Side-chain changes in a minibinder against an Asp23 family protein

The target is an Actinomycetes protein of the Asp23 family, with the sequence: MTPRSELTRSLLSVLDGIPGLRPASPAPSPVGGGVPWNLDALAVGIDDDLVEIRVVALALPLPPLLRAAEAALSTALEGTRWNDARLRLVVTDVDDGALAPRSRE

The starting design is a minibinder of 78 residues: EIIIIEYENIKKKNYYVVYDEELGVTLIIEKDLKKPNGVYVAWAVDSNGKEYDLPNIYAKTYEEAAEEAKKQIKEILQ

Folding the sequences together gives this model.
């Protein structure tokens, strides 16, 4: 078990606890038949000085969701070697369900 | 110890979604595909979930329409 793999699992677990956000994983590979958890891991990028998490918003408004995500993800970095790394939170999509209730009136 | 919060340009089939961090609003812009050249319907959602209709926007691109929407919501919220 590598420290990066441990952190990735921790970050994904934190994100799972935030209603209204999900990992922005790519489409599953049809060839891989793959490892069950690692599709969401592709939403997480860990470098020496940067931790990036890509998310899809399932609801609006965004600021409370992003504040909750920021606080919880930052806490997950504490005590790790990435404590001083920059956290990059990227909203790559907003789910159609978050947009639909408003569109006609 | 943190942060960069980024919003990628989100182009869905008929929507462009942009977040304005300064104002805390999400802008949703939809091109009226039934009209030639550049009519966009737009609305905003603030940090409390309140929704704002914006005037129709006439622009050449989604990016240009988004900049106009930011201007309009800023005027409304001031």
């Amino acid at each position: 078990m590598t420290p990066r793999s441990e952190l990735t699992r921790s970050l994904l677990s934190v994100l799972d606890g935030i209603p209204g956000l999900r990992p922005a994983s790519p489409a599953p590979s049809p060839v891989g038949g793959g490892v069950p958890w690692n599709l969401d891991a592709l939403a997480v990028g860990i470098d020496d000085d940067l931790v990036e998490i890509r998310v899809v918003a399932l609801a609006l408004p965004l600021p409370p969701l992003l504040r909750a995500a920021e606080a919880a993800l930052s806490t997950a970095l504490e005590g790790t070697r990435w404590n001083d790394a920059r956290l990059r939170l990227v909203v790559t999509d907003v789910d159609d369900g978050a947009l639909a209730p408003r569109s006609r009136e | 110890e943190i942060i960069i919060i980024e919003y990628e340009n989100i182009k869905k089939k008929n929507y462009y979604v942009v977040y304005d961090e300064e104002l805390g609003v999400t802008l949703i812009i939809e091109k009226d595909l039934k009209k030639p050249n550049g009519v966009y319907v737009a609305w905003a959602v603030d940090s409390n979930g309140k929704e704002y209709d914006l005037p129709n926007i006439y622009a050449k691109t989604y990016e240009e329409a988004a900049e106009e929407a930011k201007k309009q919501i800023k005027e409304i919220l001031q």

The site centres on the target strand running from R86 to V91. The binder's first strand pairs with it through backbone hydrogen bonds from I4 and E6, continued by E8 in the following loop. Binder I5 and Y7 rest against L66 in a target helix, while binder E6 and E8 form salt bridges with target R88 and R54, respectively. Other parts of the binder meet target L60, L62 and P63, and the stretch from T92 to R102. Every gain, loss and unchanged result described here, like every structure, is computed rather than measured. Each variant is compared with the current lead, initially the starting design.

1. E6->D with D53->L gives a poorer predicted binder. In the current lead, these acidic residues pair with target R88 and R102. Aspartate shortens the reach of the first and leucine removes the charge of the second, so both salt bridges may suffer, although the variant cannot be placed reliably on the target.

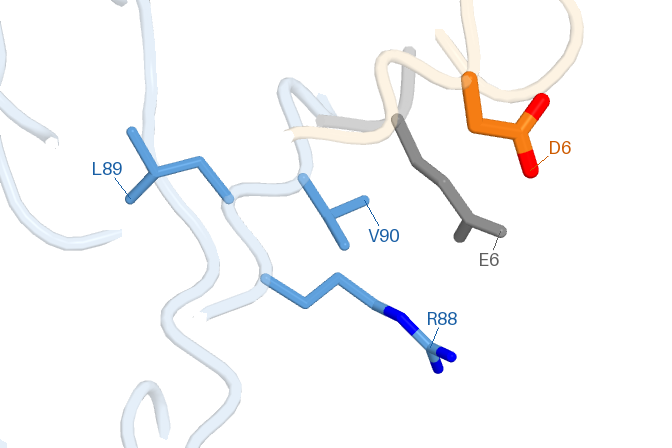
Binder E6->D, with the old side chain in gray, the new one in orange, and target R88, L89 and V90 in blue. Here and below, any dashes link polar atoms that lie close in one sampled model; the text goes by what most predictions agree on, which may be fewer bonds.

2. Together, I2->E and Y7->G are predicted to destabilize the complex. Binder I2 only grazes target L87, whereas Y7 lies against target L62, L66 and V91. No dependable arrangement emerges for the variant. Glycine plausibly leaves that hydrophobic patch uncovered and loosens the strand, but the two changes are not separated.

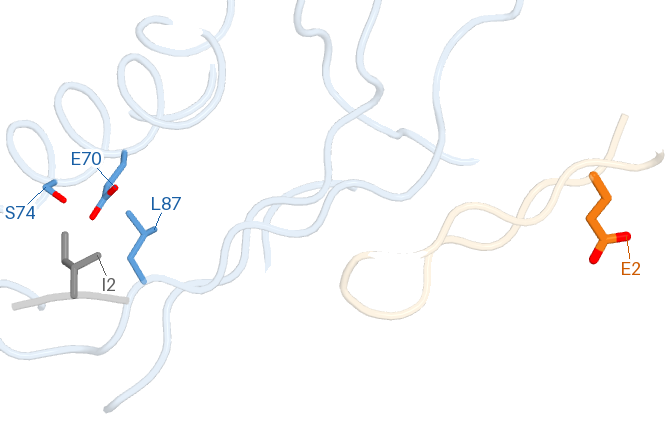
Binder I2->E, with the variant laid onto the earlier design's pose, near target E70, S74 and L87.

3. G24->L and D53->E are predicted to be tolerated, with no clear gain, and are not kept. Binder position 24 remains at the fringe of target P63. Position 53 gives up its salt bridge to target R102 for a faint contact with E105, which suggests that this bridge is dispensable.

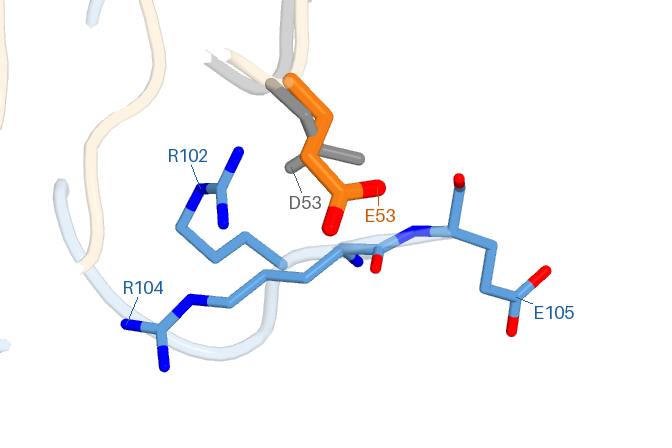
Binder D53->E beside target R102, R104 and E105.

4. The pair E6->Y and V45->S is predicted to be damaging. Tyrosine cannot reproduce the charge pairing of binder E6 with target R88, and serine offers less nonpolar surface than valine to target L60. Either loss could matter, but the variant's position is too uncertain to show new contacts.

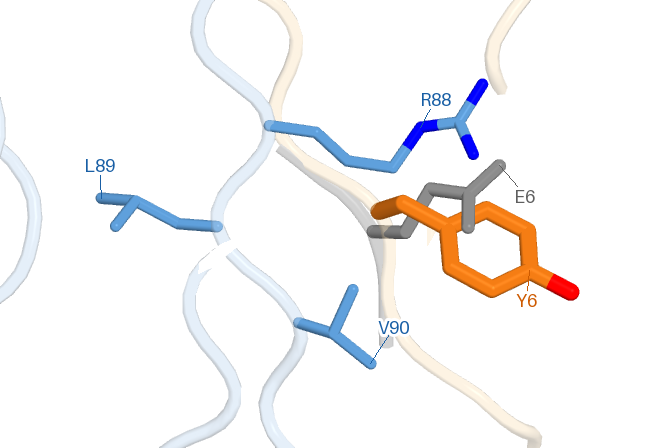
Binder E6->Y with target R88, L89 and V90.

5. E8->K with I10->Y leaves predicted binding about the same. Binder E8 originally meets target R54 and V90 to T92, and I10 meets target T92 to V94; neither replacement holds a persistent contact. The binder shifts, losing the backbone bond from I4 to target L87 while bringing I2 onto target L66 and W43 onto target L99. These contacts may offset the losses. The starting design remains the current lead.

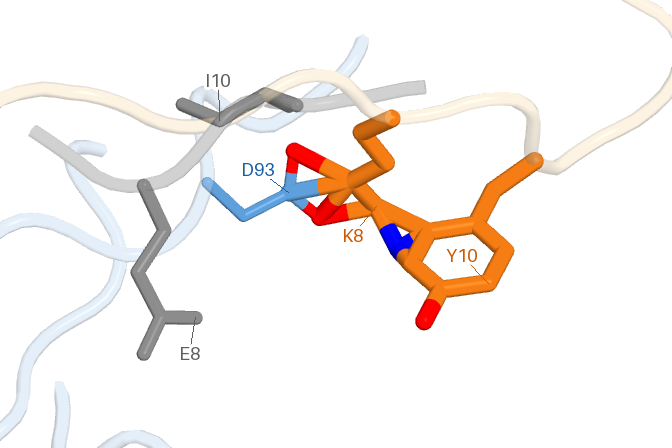
Binder E8->K and I10->Y near target D93, with the old binder laid onto the new pose.

6. I3->A alone yields a far better predicted binder, which becomes the current lead. Isoleucine lies against target E70 and L87, whereas alanine keeps only E70, and binder T26 also leaves target L60. Lost contacts do not explain the gain. One possibility is that a smaller residue settles more easily between the target's helix and strand in this sequence context.

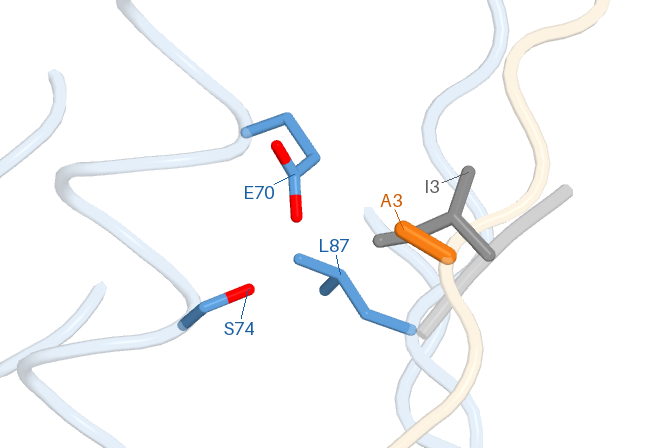
Binder I3->A among target E70, S74 and L87.

7. I5->V and E8->N are predicted to destabilize the complex greatly. Valine still reaches target L66, but asparagine retains only a marginal contact with target V91, without glutamate's backbone bond, its packing against V90 and T92, or its salt bridge to R54. Binder I10 also loses target V94, which binder V17 now contacts. Fraying at this end of the paired strands is a plausible cause, though the smaller valine may contribute.

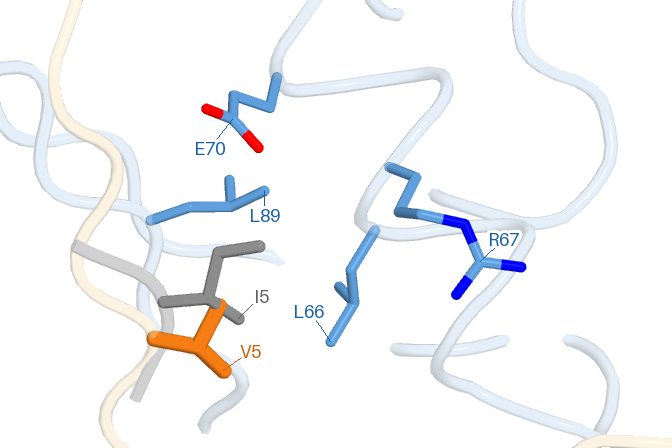
Binder I5->V with target L66, R67, E70 and L89.

8. Combining E8->N with W43->K produces a much poorer predicted binder. Asparagine again gives up the contacts of binder E8, lysine makes no lasting contact, and binder D53 loses its bridge to target R102. The recurrence casts suspicion on asparagine, although it has a partner change both times and variant 5 shows that E8 can be replaced when the binder shifts.

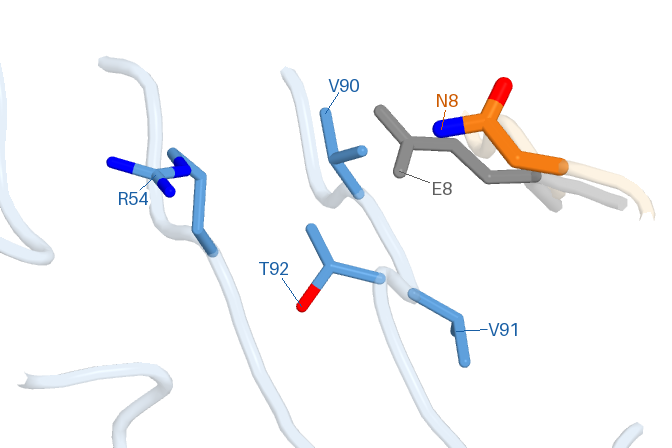
Binder E8->N beside target R54, V90, V91 and T92.

9. A42->R with D46->R is predicted to be severely damaging. Binder A42 has no regular target contact and D46 only brushes target P61, so the old contacts offer little explanation, and the new complex is not modelled reliably. Two long, positive side chains in the fourth strand might disturb the binder's own fold.

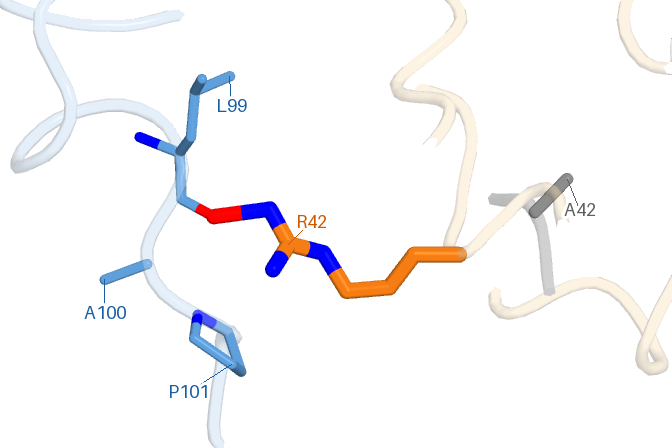
Binder A42->R near target L99, A100 and P101.

10. E1->P and A3->I are predicted to be neutral together, so the current lead keeps E1 and A3. Proline trades a hydrogen bond to target S74 for packing against S74 and L77, isoleucine regains target L87, and binder I2 and I4 pick up target R86. Since reversing the change from variant 6 carries no net cost here, proline may compensate, and the preference for alanine appears to depend on its neighbours.

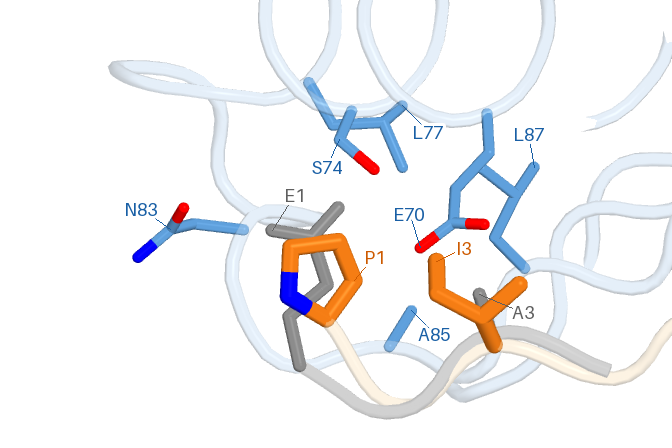
Binder E1->P and A3->I with target E70, S74, L77 and L87.

11. The single change I5->L makes a far poorer predicted binder. Leucine keeps the contact with target L66 and adds L89, so the contacts alone do not account for the decline. Isoleucine branches next to the backbone, which favours a strand, and its shape may fit this space better than that of its isomer.

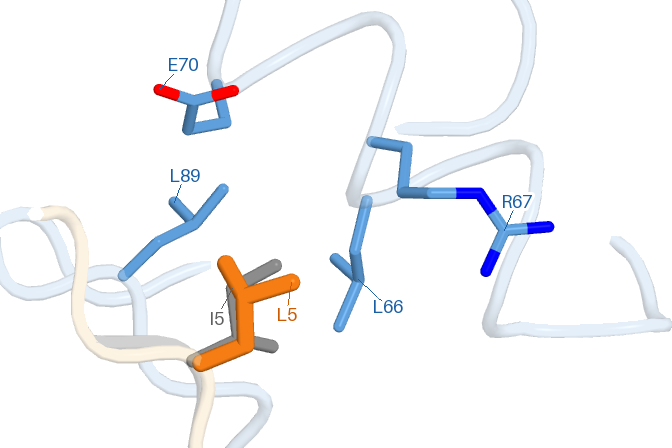
Binder I5->L among target L66, R67, E70 and L89.

12. With E6->K and S47->D, the complex is predicted to be strongly destabilized. Lysine puts a positive charge where binder E6 pairs with target R88, and aspartate adds a negative one where S47 meets target P63. Repulsion from R88 would fit the other losses involving E6, but this variant has no trustworthy bound structure to confirm it.

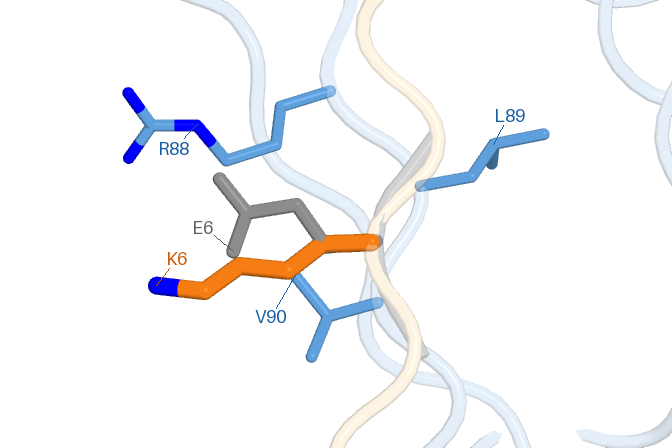
Binder E6->K beside target R88, L89 and V90.

13. I2->G and V41->D are predicted to be advantageous, and both enter the current lead. The backbone hydrogen bond of binder position 2 moves from target L87 to R86, while position 41 makes no consistent contact before or after. Binder I4 gains packing against target R86, and Y15 gains packing and a hydrogen bond with target D96, as K12 loses contacts with target V94 and D96. Glycine's flexibility may permit this adjustment, though an indirect effect of D41 is possible.

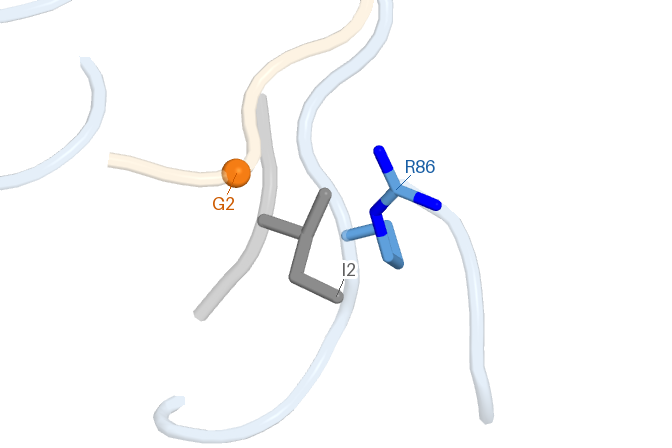
Binder I2->G next to target R86.

14. Y19->Q with E30->K is a much poorer predicted binder. The ring of binder Y19 rests on target P63, whereas glutamine only skims L62 and P63, and binder W43 also loses target L99. Aromatic rings pack well against proline, so that loss may be costly. Position 30 stays at the edge of target R104, where a positive charge could also be unfavourable.

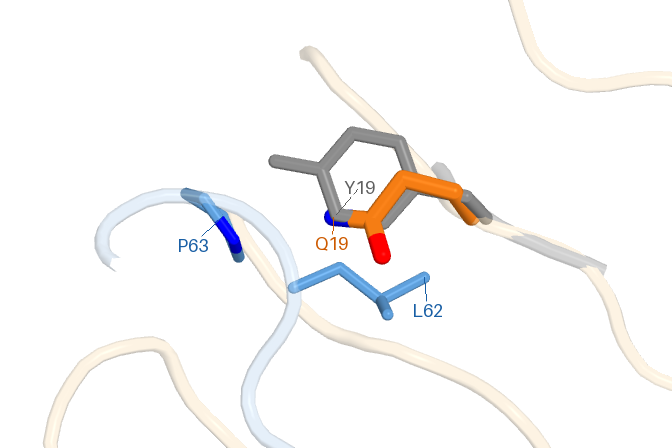
Binder Y19->Q with target L62 and P63.

15. The changes I4->Y and E8->V are predicted to be highly damaging. Tyrosine preserves the packing against target R86 and R88 and the backbone bonds to L87 and L89. Valine, however, scarcely reaches target V90 and V91, and lacks the backbone bond and salt bridge of binder E8. The contacts point to position 8, without excluding a cost from the bulkier tyrosine.

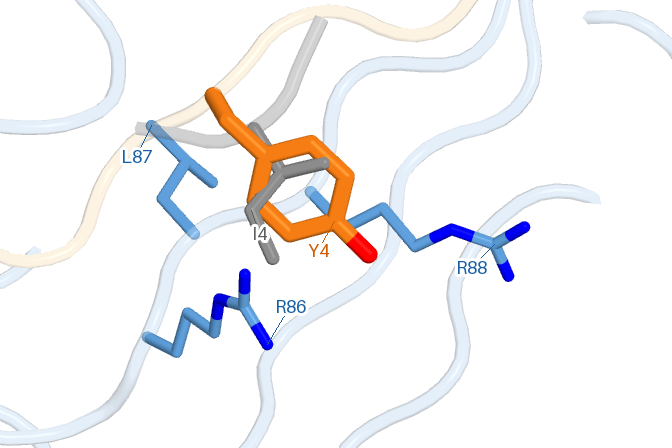
Binder I4->Y alongside target R86, L87 and R88.

16. E1->S and S47->D are predicted to stabilize the complex, and both are kept. Serine hydrogen bonds to target E70, replacing a weak contact between like charges, a plausible source of the gain. Aspartate maintains the packing against target P63, which makes E6->K the likelier cause of the decline in variant 12. Binder K12 recovers its hydrogen bond to the backbone of target V94, while E8 loses its bridge to target R54, suggesting that this bridge is not essential.

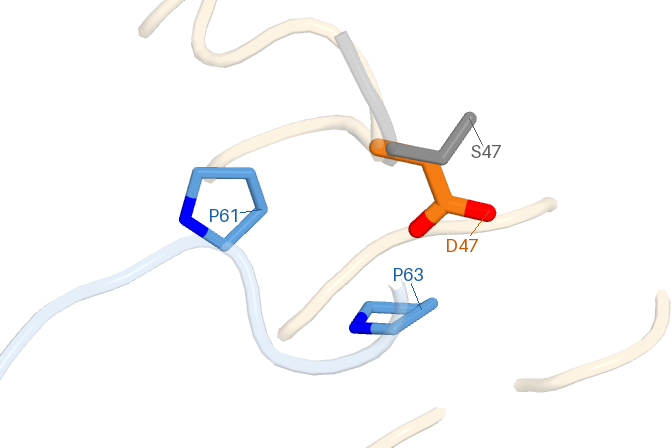
Binder S47->D near target P61 and P63.

Variant 16 is the best design overall and a far better predicted binder than the start, with a confidently modelled interface. It carries E1->S, I2->G, I3->A, V41->D and S47->D.

Its sequence is: SGAIIEYENIKKKNYYVVYDEELGVTLIIEKDLKKPNGVYDAWAVDDNGKEYDLPNIYAKTYEEAAEEAKKQIKEILQ

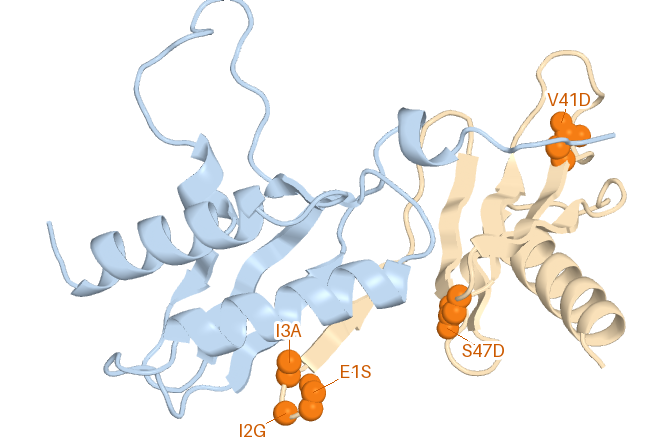
The whole final complex, with the target in pale blue, the binder in pale orange, and side chains that differ from the start as orange spheres.

Against this target, the predictions favour a binder strand whose positions 4, 6 and 8 hydrogen bond to the backbone of target L87, L89 and V91. They favour isoleucine at binder position 5 against target L66, where even leucine is costly. Evidence from paired changes also supports glutamate at position 6 opposite target R88, a large hydrophobic residue such as tyrosine at 7, and a residue at 8 that preserves the backbone pairing, as glutamate does. Small residues suit binder positions 1 to 3, with a hydrogen-bonding partner for target E70, although only alanine at 3 is tested alone, and isoleucine there is tolerated alongside P1.

Around the strand, the favoured design keeps binder Y19 on target P63, V45 on target L60, and Y15, I28 and W43 around target L99. The predictions argue against shortening, neutralizing or reversing the charge of the side chain at binder position 6, and against glycine at 7, asparagine or valine at 8, Q19 combined with K30, and arginines at both 42 and 46. Each of these cautions rests on variants carrying two changes.